# Mutating a minibinder against a Pseudomonas DUF2591 domain-containing protein

Target, a DUF2591 domain-containing protein from Pseudomonas: MNRMVSVRTEELAGPALDWAIETIEGSPQPSAGQLQLFAQVDAEQLIEKYGVWVERGYHYPWLAATDKEPWHRMDGETRTIAVFRAVVWSKHGPNVKVPAELFQQ

Starting minibinder: GLTAAEVEGLTDEELAPYVPVPQVKAGARAIREAASEEERRRLLREGVEVLRNSPKARLPPETAAAIILKYVRQ

A model of the two together, with the target as the first chain:
Amino acid sequence: MNRMVSVRTEELAGPALDWAIETIEGSPQPSAGQLQLFAQVDAEQLIEKYGVWVERGYHYPWLAATDKEPWHRMDGETRTIAVFRAVVWSKHGPNVKVPAELFQQ
Amino acid sequence: GLTAAEVEGLTDEELAPYVPVPQVKAGARAIREAASEEERRRLLREGVEVLRNSPKARLPPETAAAIILKYVRQ
């Protein structure tokens, strides 16, 4: 059994963020052997599905929020990161459990 | 500062120094489309809190509410 850690959604990145999106849009509990899988979810598909507003910030790279949680904007270095974090926040709130192997401190 | 009475006559451009207008429009749309009264109250309450603490300007809660409701009525 893989050890799970609780991670702040606003800090999710890389494989941990991809894993969280995959649990939402694909396999609900990817096995440890699937830790190398990247979500093939296009951010534009999530924008349409969850009514995401997204904008490039003047002082921030990107900002996004879903239509159900429009007041909880997430930022990200890329458009995809911001959108993914917004969707994860909408589903799991401010914290999410991810396999420890995917979280880099 | 900006009062609730002043809000109704202002354009998007005139409100932009006070609030992130795209976010307000998204929040207003969510309020119009909310499935329940509980959800509507939650969305309005959260929106007021976000806008009154806006990094662009500190706003009275009633002014924040007026801004959101302006866009809800569109």

All structures and outcomes here were predicted by computation, and none was tested experimentally.

## P20D, Q23E, G27A and G47T

Together, P20D, Q23E, G27A and G47T gave a far poorer predicted binder than the starting design. In that parent, the binder's Gln23, in helix 3, had rested against target Trp53 and Trp71 and hydrogen-bonded to the backbone of Pro70. Binder Gly27 and Gly47 lay at the edge of Trp71, where larger side chains might not fit. The mutant could not be placed reliably on the target, and no single replacement could be blamed.

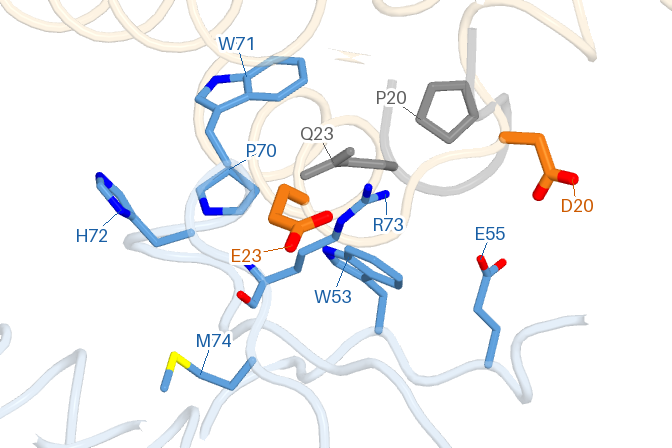
Q23E and P20D overlaid on the parent's pose near target Trp53, Pro70, Trp71 and Arg73, with old side chains gray, new ones orange and target residues blue. Each close-up shows one of several predicted models, with close polar atoms joined by dashes; the discussion ignores those that don't recur across predictions.

## P20D

On its own, P20D was expected to help. The binder's loop residue Pro20 had only grazed target Arg73, whereas Asp20 formed a salt bridge with it, the likely source of the gain. Binder Glu46 also picked up a hydrogen bond to target His72, while binder Gln23 lost its packing against Trp53. This mutant became the parent.

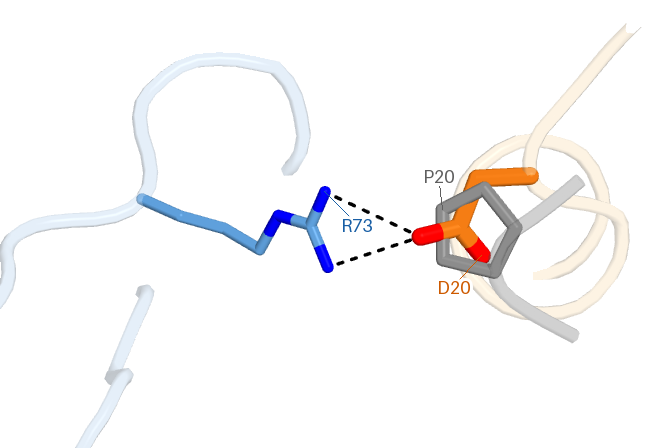
P20D beside target Arg73.

## A26E, E46T, L51M and I68V

The combination of A26E, E46T, L51M and I68V was expected to hurt badly, and yielded no dependable binding mode. Binder Ala26 had lain against target Trp53, an unpromising setting for a carboxylate. Replacing binder Glu46 removed a like charge near target Glu69, but also the side chain that bonded to His72. Shortening binder Ile68, in helix 5, may have loosened its packing on Trp71.

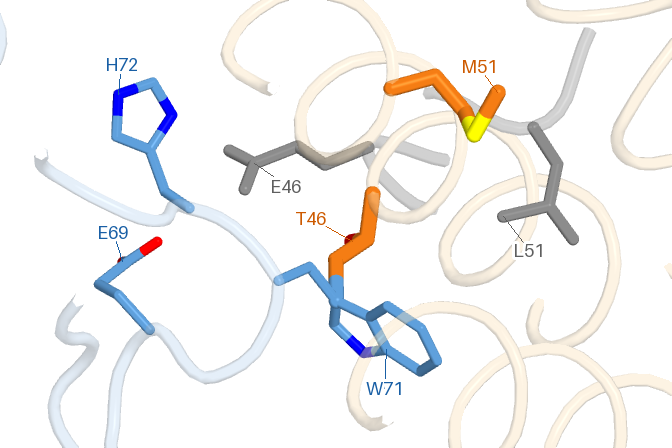
E46T and L51M with target Glu69, Trp71 and His72.

## D20I, L43V and G47L

The mutant carrying D20I, L43V and G47L was a much poorer predicted binder, with no trustworthy pose. Isoleucine could not keep the salt bridge from binder position 20 to target Arg73. In helix 4, the backbone of binder Leu43 had hydrogen-bonded to target Trp71. A β-branched valine there, or a bulky leucine in place of Gly47, might have disturbed the seating of that ring.

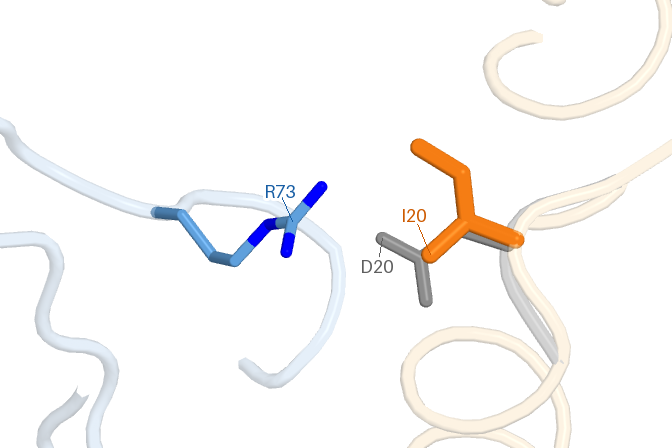
D20I overlaid on the parent's pose beside target Arg73.

## D20W, Q23V, A26M and R42K

Combining D20W, Q23V, A26M and R42K also made a far poorer predicted binder, whose position remained uncertain. Tryptophan gave up the charge that paired with target Arg73, and valine lacked the amide with which binder Gln23 reached the Pro70 backbone. Lysine kept the charge that binder Arg42 had offered to Glu69, though with a different geometry. The individual effects could not be separated.

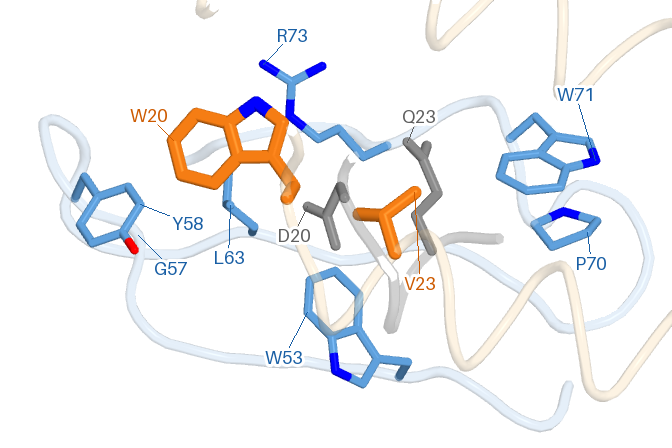
Q23V and D20W among target residues including Trp53, Pro70, Trp71 and Arg73.

## R42E, L43S, G47V and I68L

R42E, L43S, G47V and I68L were together expected to hurt severely. Binder Arg42 had formed a salt bridge with target Glu69, so glutamate presumably turned attraction into repulsion. The other replacements all altered binder residues around target Trp71. With no credible complex to inspect, the charge reversal remained only a suspect.

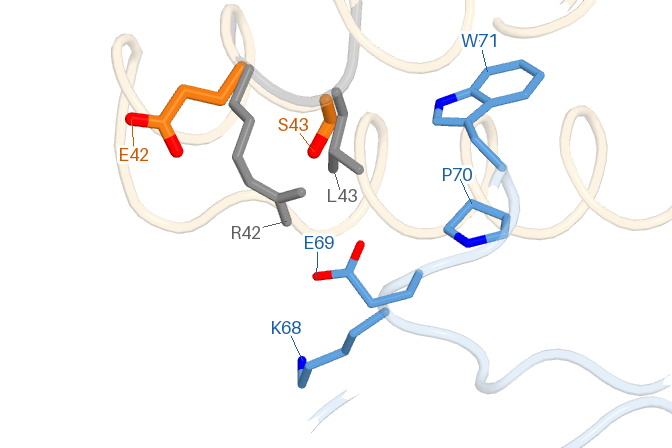
R42E and L43S overlaid on the parent's pose near target Lys68, Glu69, Pro70 and Trp71.

## P22G

P22G produced a poorer predicted binder, again without a reliable pose. Binder Pro22, near the start of helix 3, had made only glancing contact with target Trp53, so lost packing explained little. The flexibility of glycine may instead have unsettled the beginning of the helix.

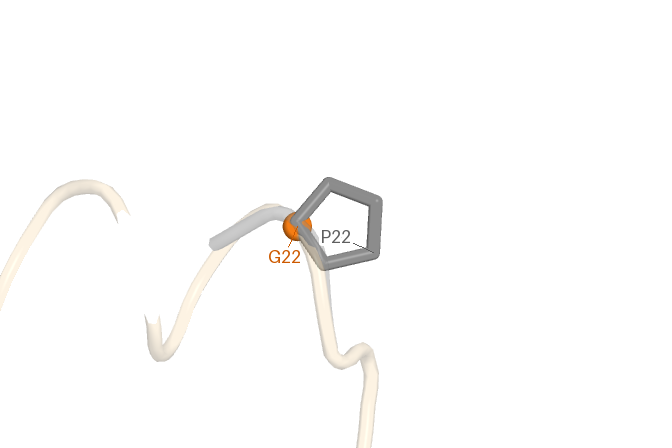
P22G overlaid on the parent's pose, with no target residue near enough to draw.

## A30L

A30L was expected to hurt a great deal. Binder Ala30, in helix 3, had sat against Pro70 in the target's loop, and the leucine mutant found no convincing placement. As this was the only replacement, the simplest inference was that the space accommodated a methyl group but not a leucine side chain.

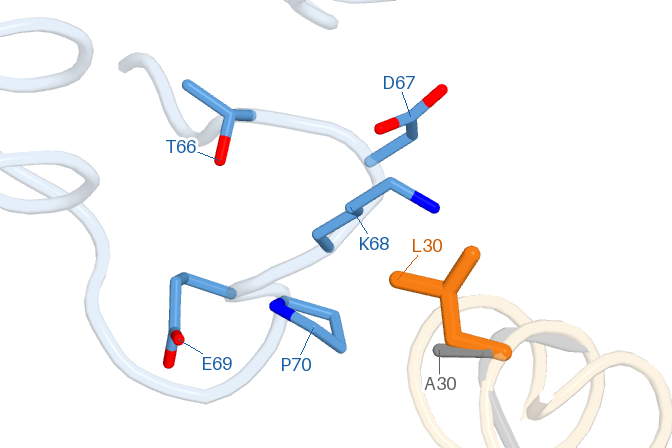
A30L overlaid on the parent's pose beside the target loop from Thr66 to Pro70.

## D20P, Q23L, A26M and V50F

With D20P, Q23L, A26M and V50F, the design was a better predicted binder. Restoring Pro20 sacrificed the salt bridge to target Arg73, and Leu23 traded glutamine's hydrogen bond for packing against Trp53 and Pro70. Met26 kept alanine's contact with Trp53 and reached further, to target Ala65, Thr66, Asp67 and Pro70. Phe50, in helix 4, covered Arg73 as well as the Trp71 that valine had touched.

The broader packing plausibly outweighed the lost polar contacts, though no one replacement could take the credit. All were carried into the new parent.

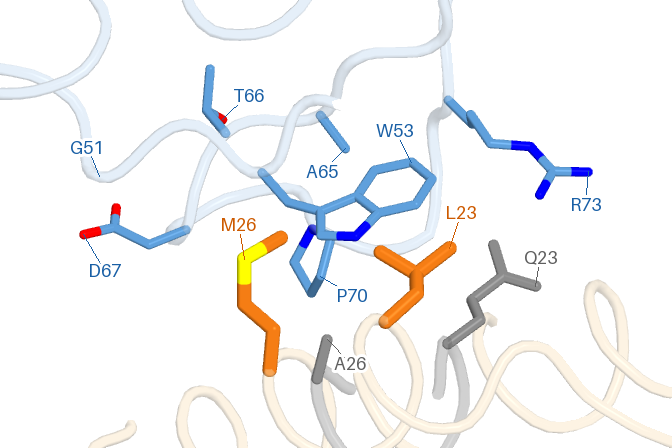
Q23L and A26M with target residues including Trp53, Ala65, Thr66, Asp67 and Pro70.

## G27N and G47Q

The pair G27N and G47Q was expected to hurt greatly, and the complex could not be modelled with confidence. Both binder glycines had bordered target Trp71, with Gly27 also skirting Pro70. Every mutant that enlarged either had now fared badly, suggesting that their lack of side chains left room for the target loop. Neither had been replaced alone, however.

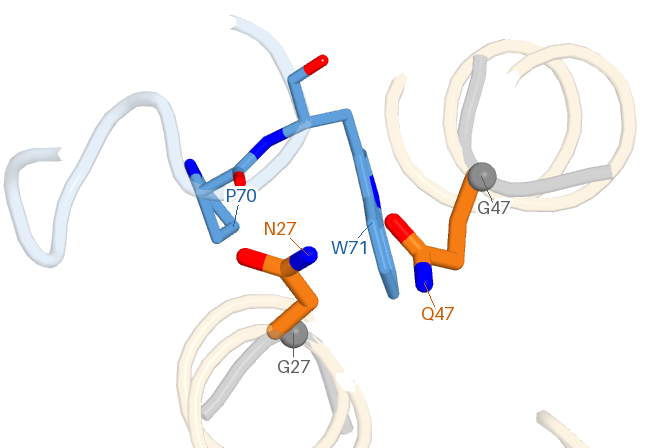
G27N and G47Q overlaid on the parent's pose around target Pro70 and Trp71.

## L43F, E46V and F50Y

A much poorer predicted binder resulted from L43F, E46V and F50Y. All three sites in helix 4 had touched target Trp71, and binder Glu46 had also bonded to His72. Valine removed that polar group, while the new ring at 43 or the added hydroxyl at 50 may have crowded the tryptophan. No well-defined pose emerged to distinguish these possibilities.

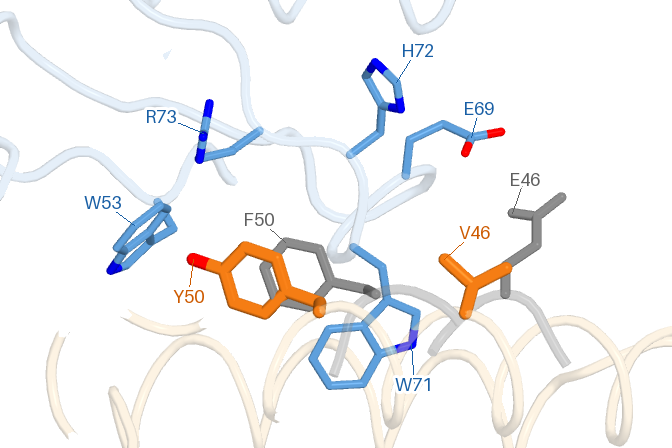
F50Y and E46V near target Glu69, Trp71, His72 and Arg73.

## L23Q and F50S

L23Q with F50S was expected to help. Where Leu23 had offered only packing, the restored Gln23 hydrogen-bonded to the target's Pro70 backbone and to Arg73 while still leaning on Trp53. Ser50 kept contact with Trp71 and added what the phenylalanine ring could not: side-chain hydrogen bonds to the Trp71 backbone and to Arg73. Its own backbone bonded to Arg73 too.

Elsewhere, binder Pro20 met Trp53, Leu51 settled against Trp71, and the Asn53 backbone engaged Arg73. The small serine may have let helix 4 approach more closely, although its effect was not isolated. This mutant took over as parent.

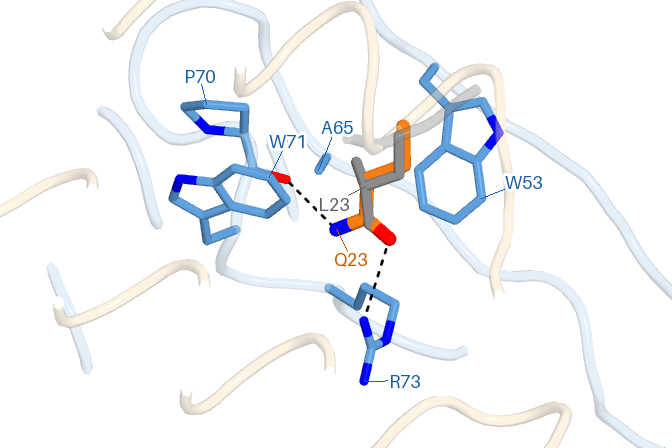
L23Q with target Trp53, Ala65, Pro70, Trp71 and Arg73.

## V24I, L43I, L51F and K56R

V24I, L43I, L51F and K56R added up to a poorer predicted binder. Arg56, in a binder loop, formed a salt bridge with target Glu55 in place of lysine's packing on Tyr60. Ile24 stayed peripheral, Phe51 still touched Trp71, and Ile43 shifted its packing from Pro70 to Trp71. Binder Glu46 and Ser50, however, no longer packed against Trp71. A less snug fit around that ring may have cost more than the salt bridge returned, and the parent was retained.

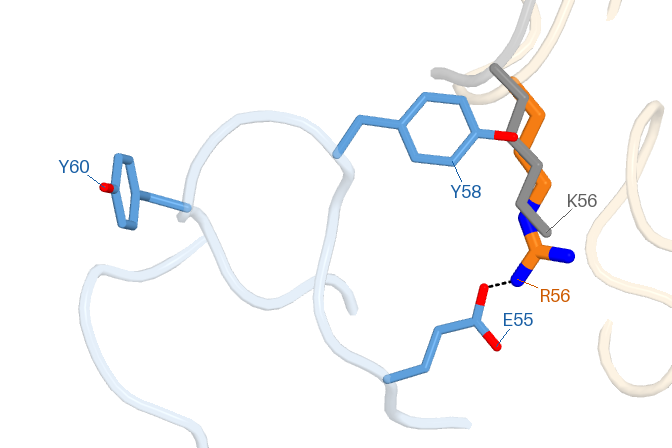
K56R with target Glu55, Tyr58 and Tyr60.

## P22A, M26A and R41Q

The mutant with P22A, M26A and R41Q was a better predicted binder. Pro22 had packed on target Trp53; Ala22 did so too, but also touched Glu55 and hydrogen-bonded to it through its backbone. Proline lacks the amide hydrogen needed to donate such a bond. The backbone of binder Val21 engaged Glu55 as well, suggesting that the acidic side chain capped the start of helix 3.

Ala26 gave up methionine's wider reach but stayed on Trp53, and position 41 had no lasting target contact before or after. Target Leu63 now met binder Pro20 instead of Pro55. The capping was an attractive but unisolated explanation, and all three replacements passed to the new parent.

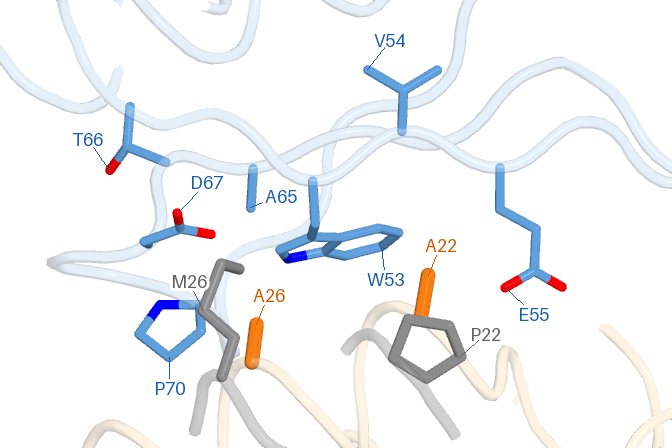
M26A and P22A with target residues including Trp53, Glu55, Asp67 and Pro70.

## A26I

A26I gave a far poorer predicted binder. Isoleucine still packed on target Trp53, and binder Pro17 gained contact with Tyr58, but target Glu55 lost both its bond to the binder's Val21 backbone and its salt bridge with Lys56. Size alone seemed an insufficient reason, since methionine had been accommodated here. The rigid β-branch may have nudged helix 3 out of position.

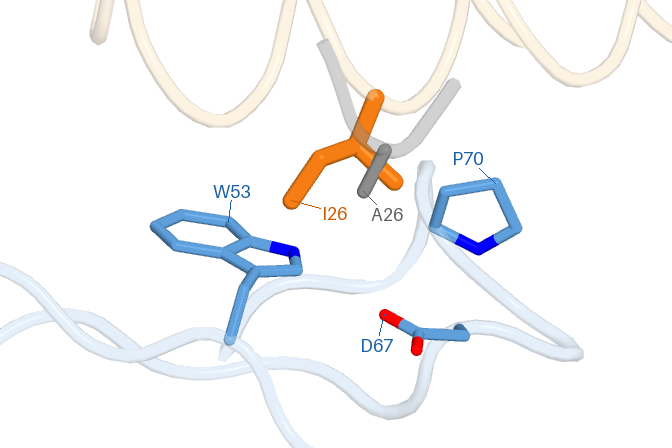
A26I with target Trp53, Asp67 and Pro70.

## Q23F and S50V

Introducing Q23F and S50V was expected to hurt substantially. Phe23 preserved packing on target Trp53, Trp71 and Arg73 but lost glutamine's hydrogen bonds. Val50 lost those of serine and scarcely reached Trp71. The bonds from the start of helix 3 to Glu55 also disappeared. New contacts from binder Arg42 to the target's Lys68 backbone and from Leu43 to Pro70 apparently could not compensate for the dismantled polar network.

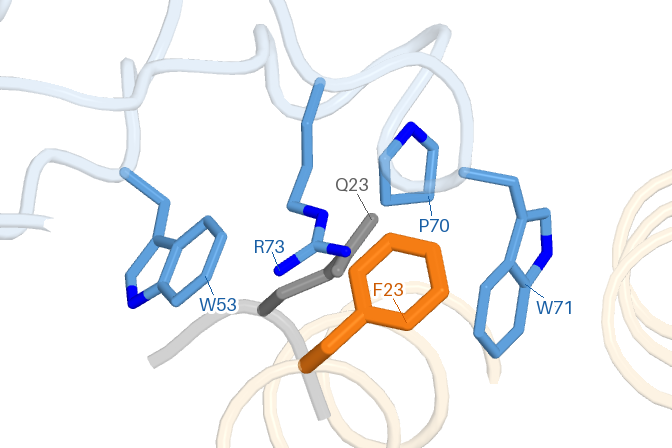
Q23F with target Trp53, Pro70, Trp71 and Arg73.

## The best design and the target's preferences

The best design was the P22A, M26A and R41Q mutant, a far better predicted binder than the start, with a confidently modelled interface. Its net replacements were P22A, R41Q and V50S.

Final sequence: GLTAAEVEGLTDEELAPYVPVAQVKAGARAIREAASEEERQRLLREGVESLRNSPKARLPPETAAAIILKYVRQ

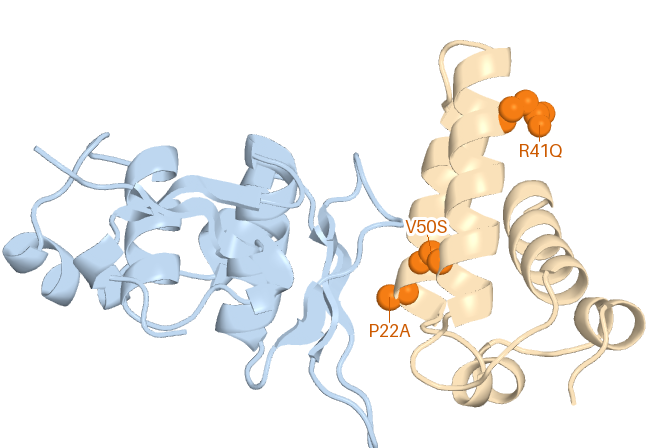
The whole final complex, with the target pale blue, the binder pale orange and side chains that differ from the start as orange spheres.

The predictions favored a close fit around target Trp53 and Trp71, secured by hydrogen bonds. Binder Ala22, Gln23 and Ala26 covered Trp53, while Gln23, Leu43, Glu46, Ser50, Leu51 and Ile68 surrounded Trp71. Polar side chains at 23 and 50 served best as a pair, engaging Arg73 and the target loop's backbone, although Leu23 and Phe50 had been workable in an earlier parent.

Target Glu55 was best met by free backbone amides at binder positions 21 and 22 and by Lys56, and target Glu69 by Arg42. Aspartate at 20 helped in the starting design, but the best design managed with proline against Leu63.

The predictions argued most directly against glycine at binder position 22, isoleucine at 26 and leucine at 30. More tentatively, since these came only in combinations, they argued against enlarging Gly27 or Gly47, reversing the charge at 42, or replacing Leu43 or Glu46.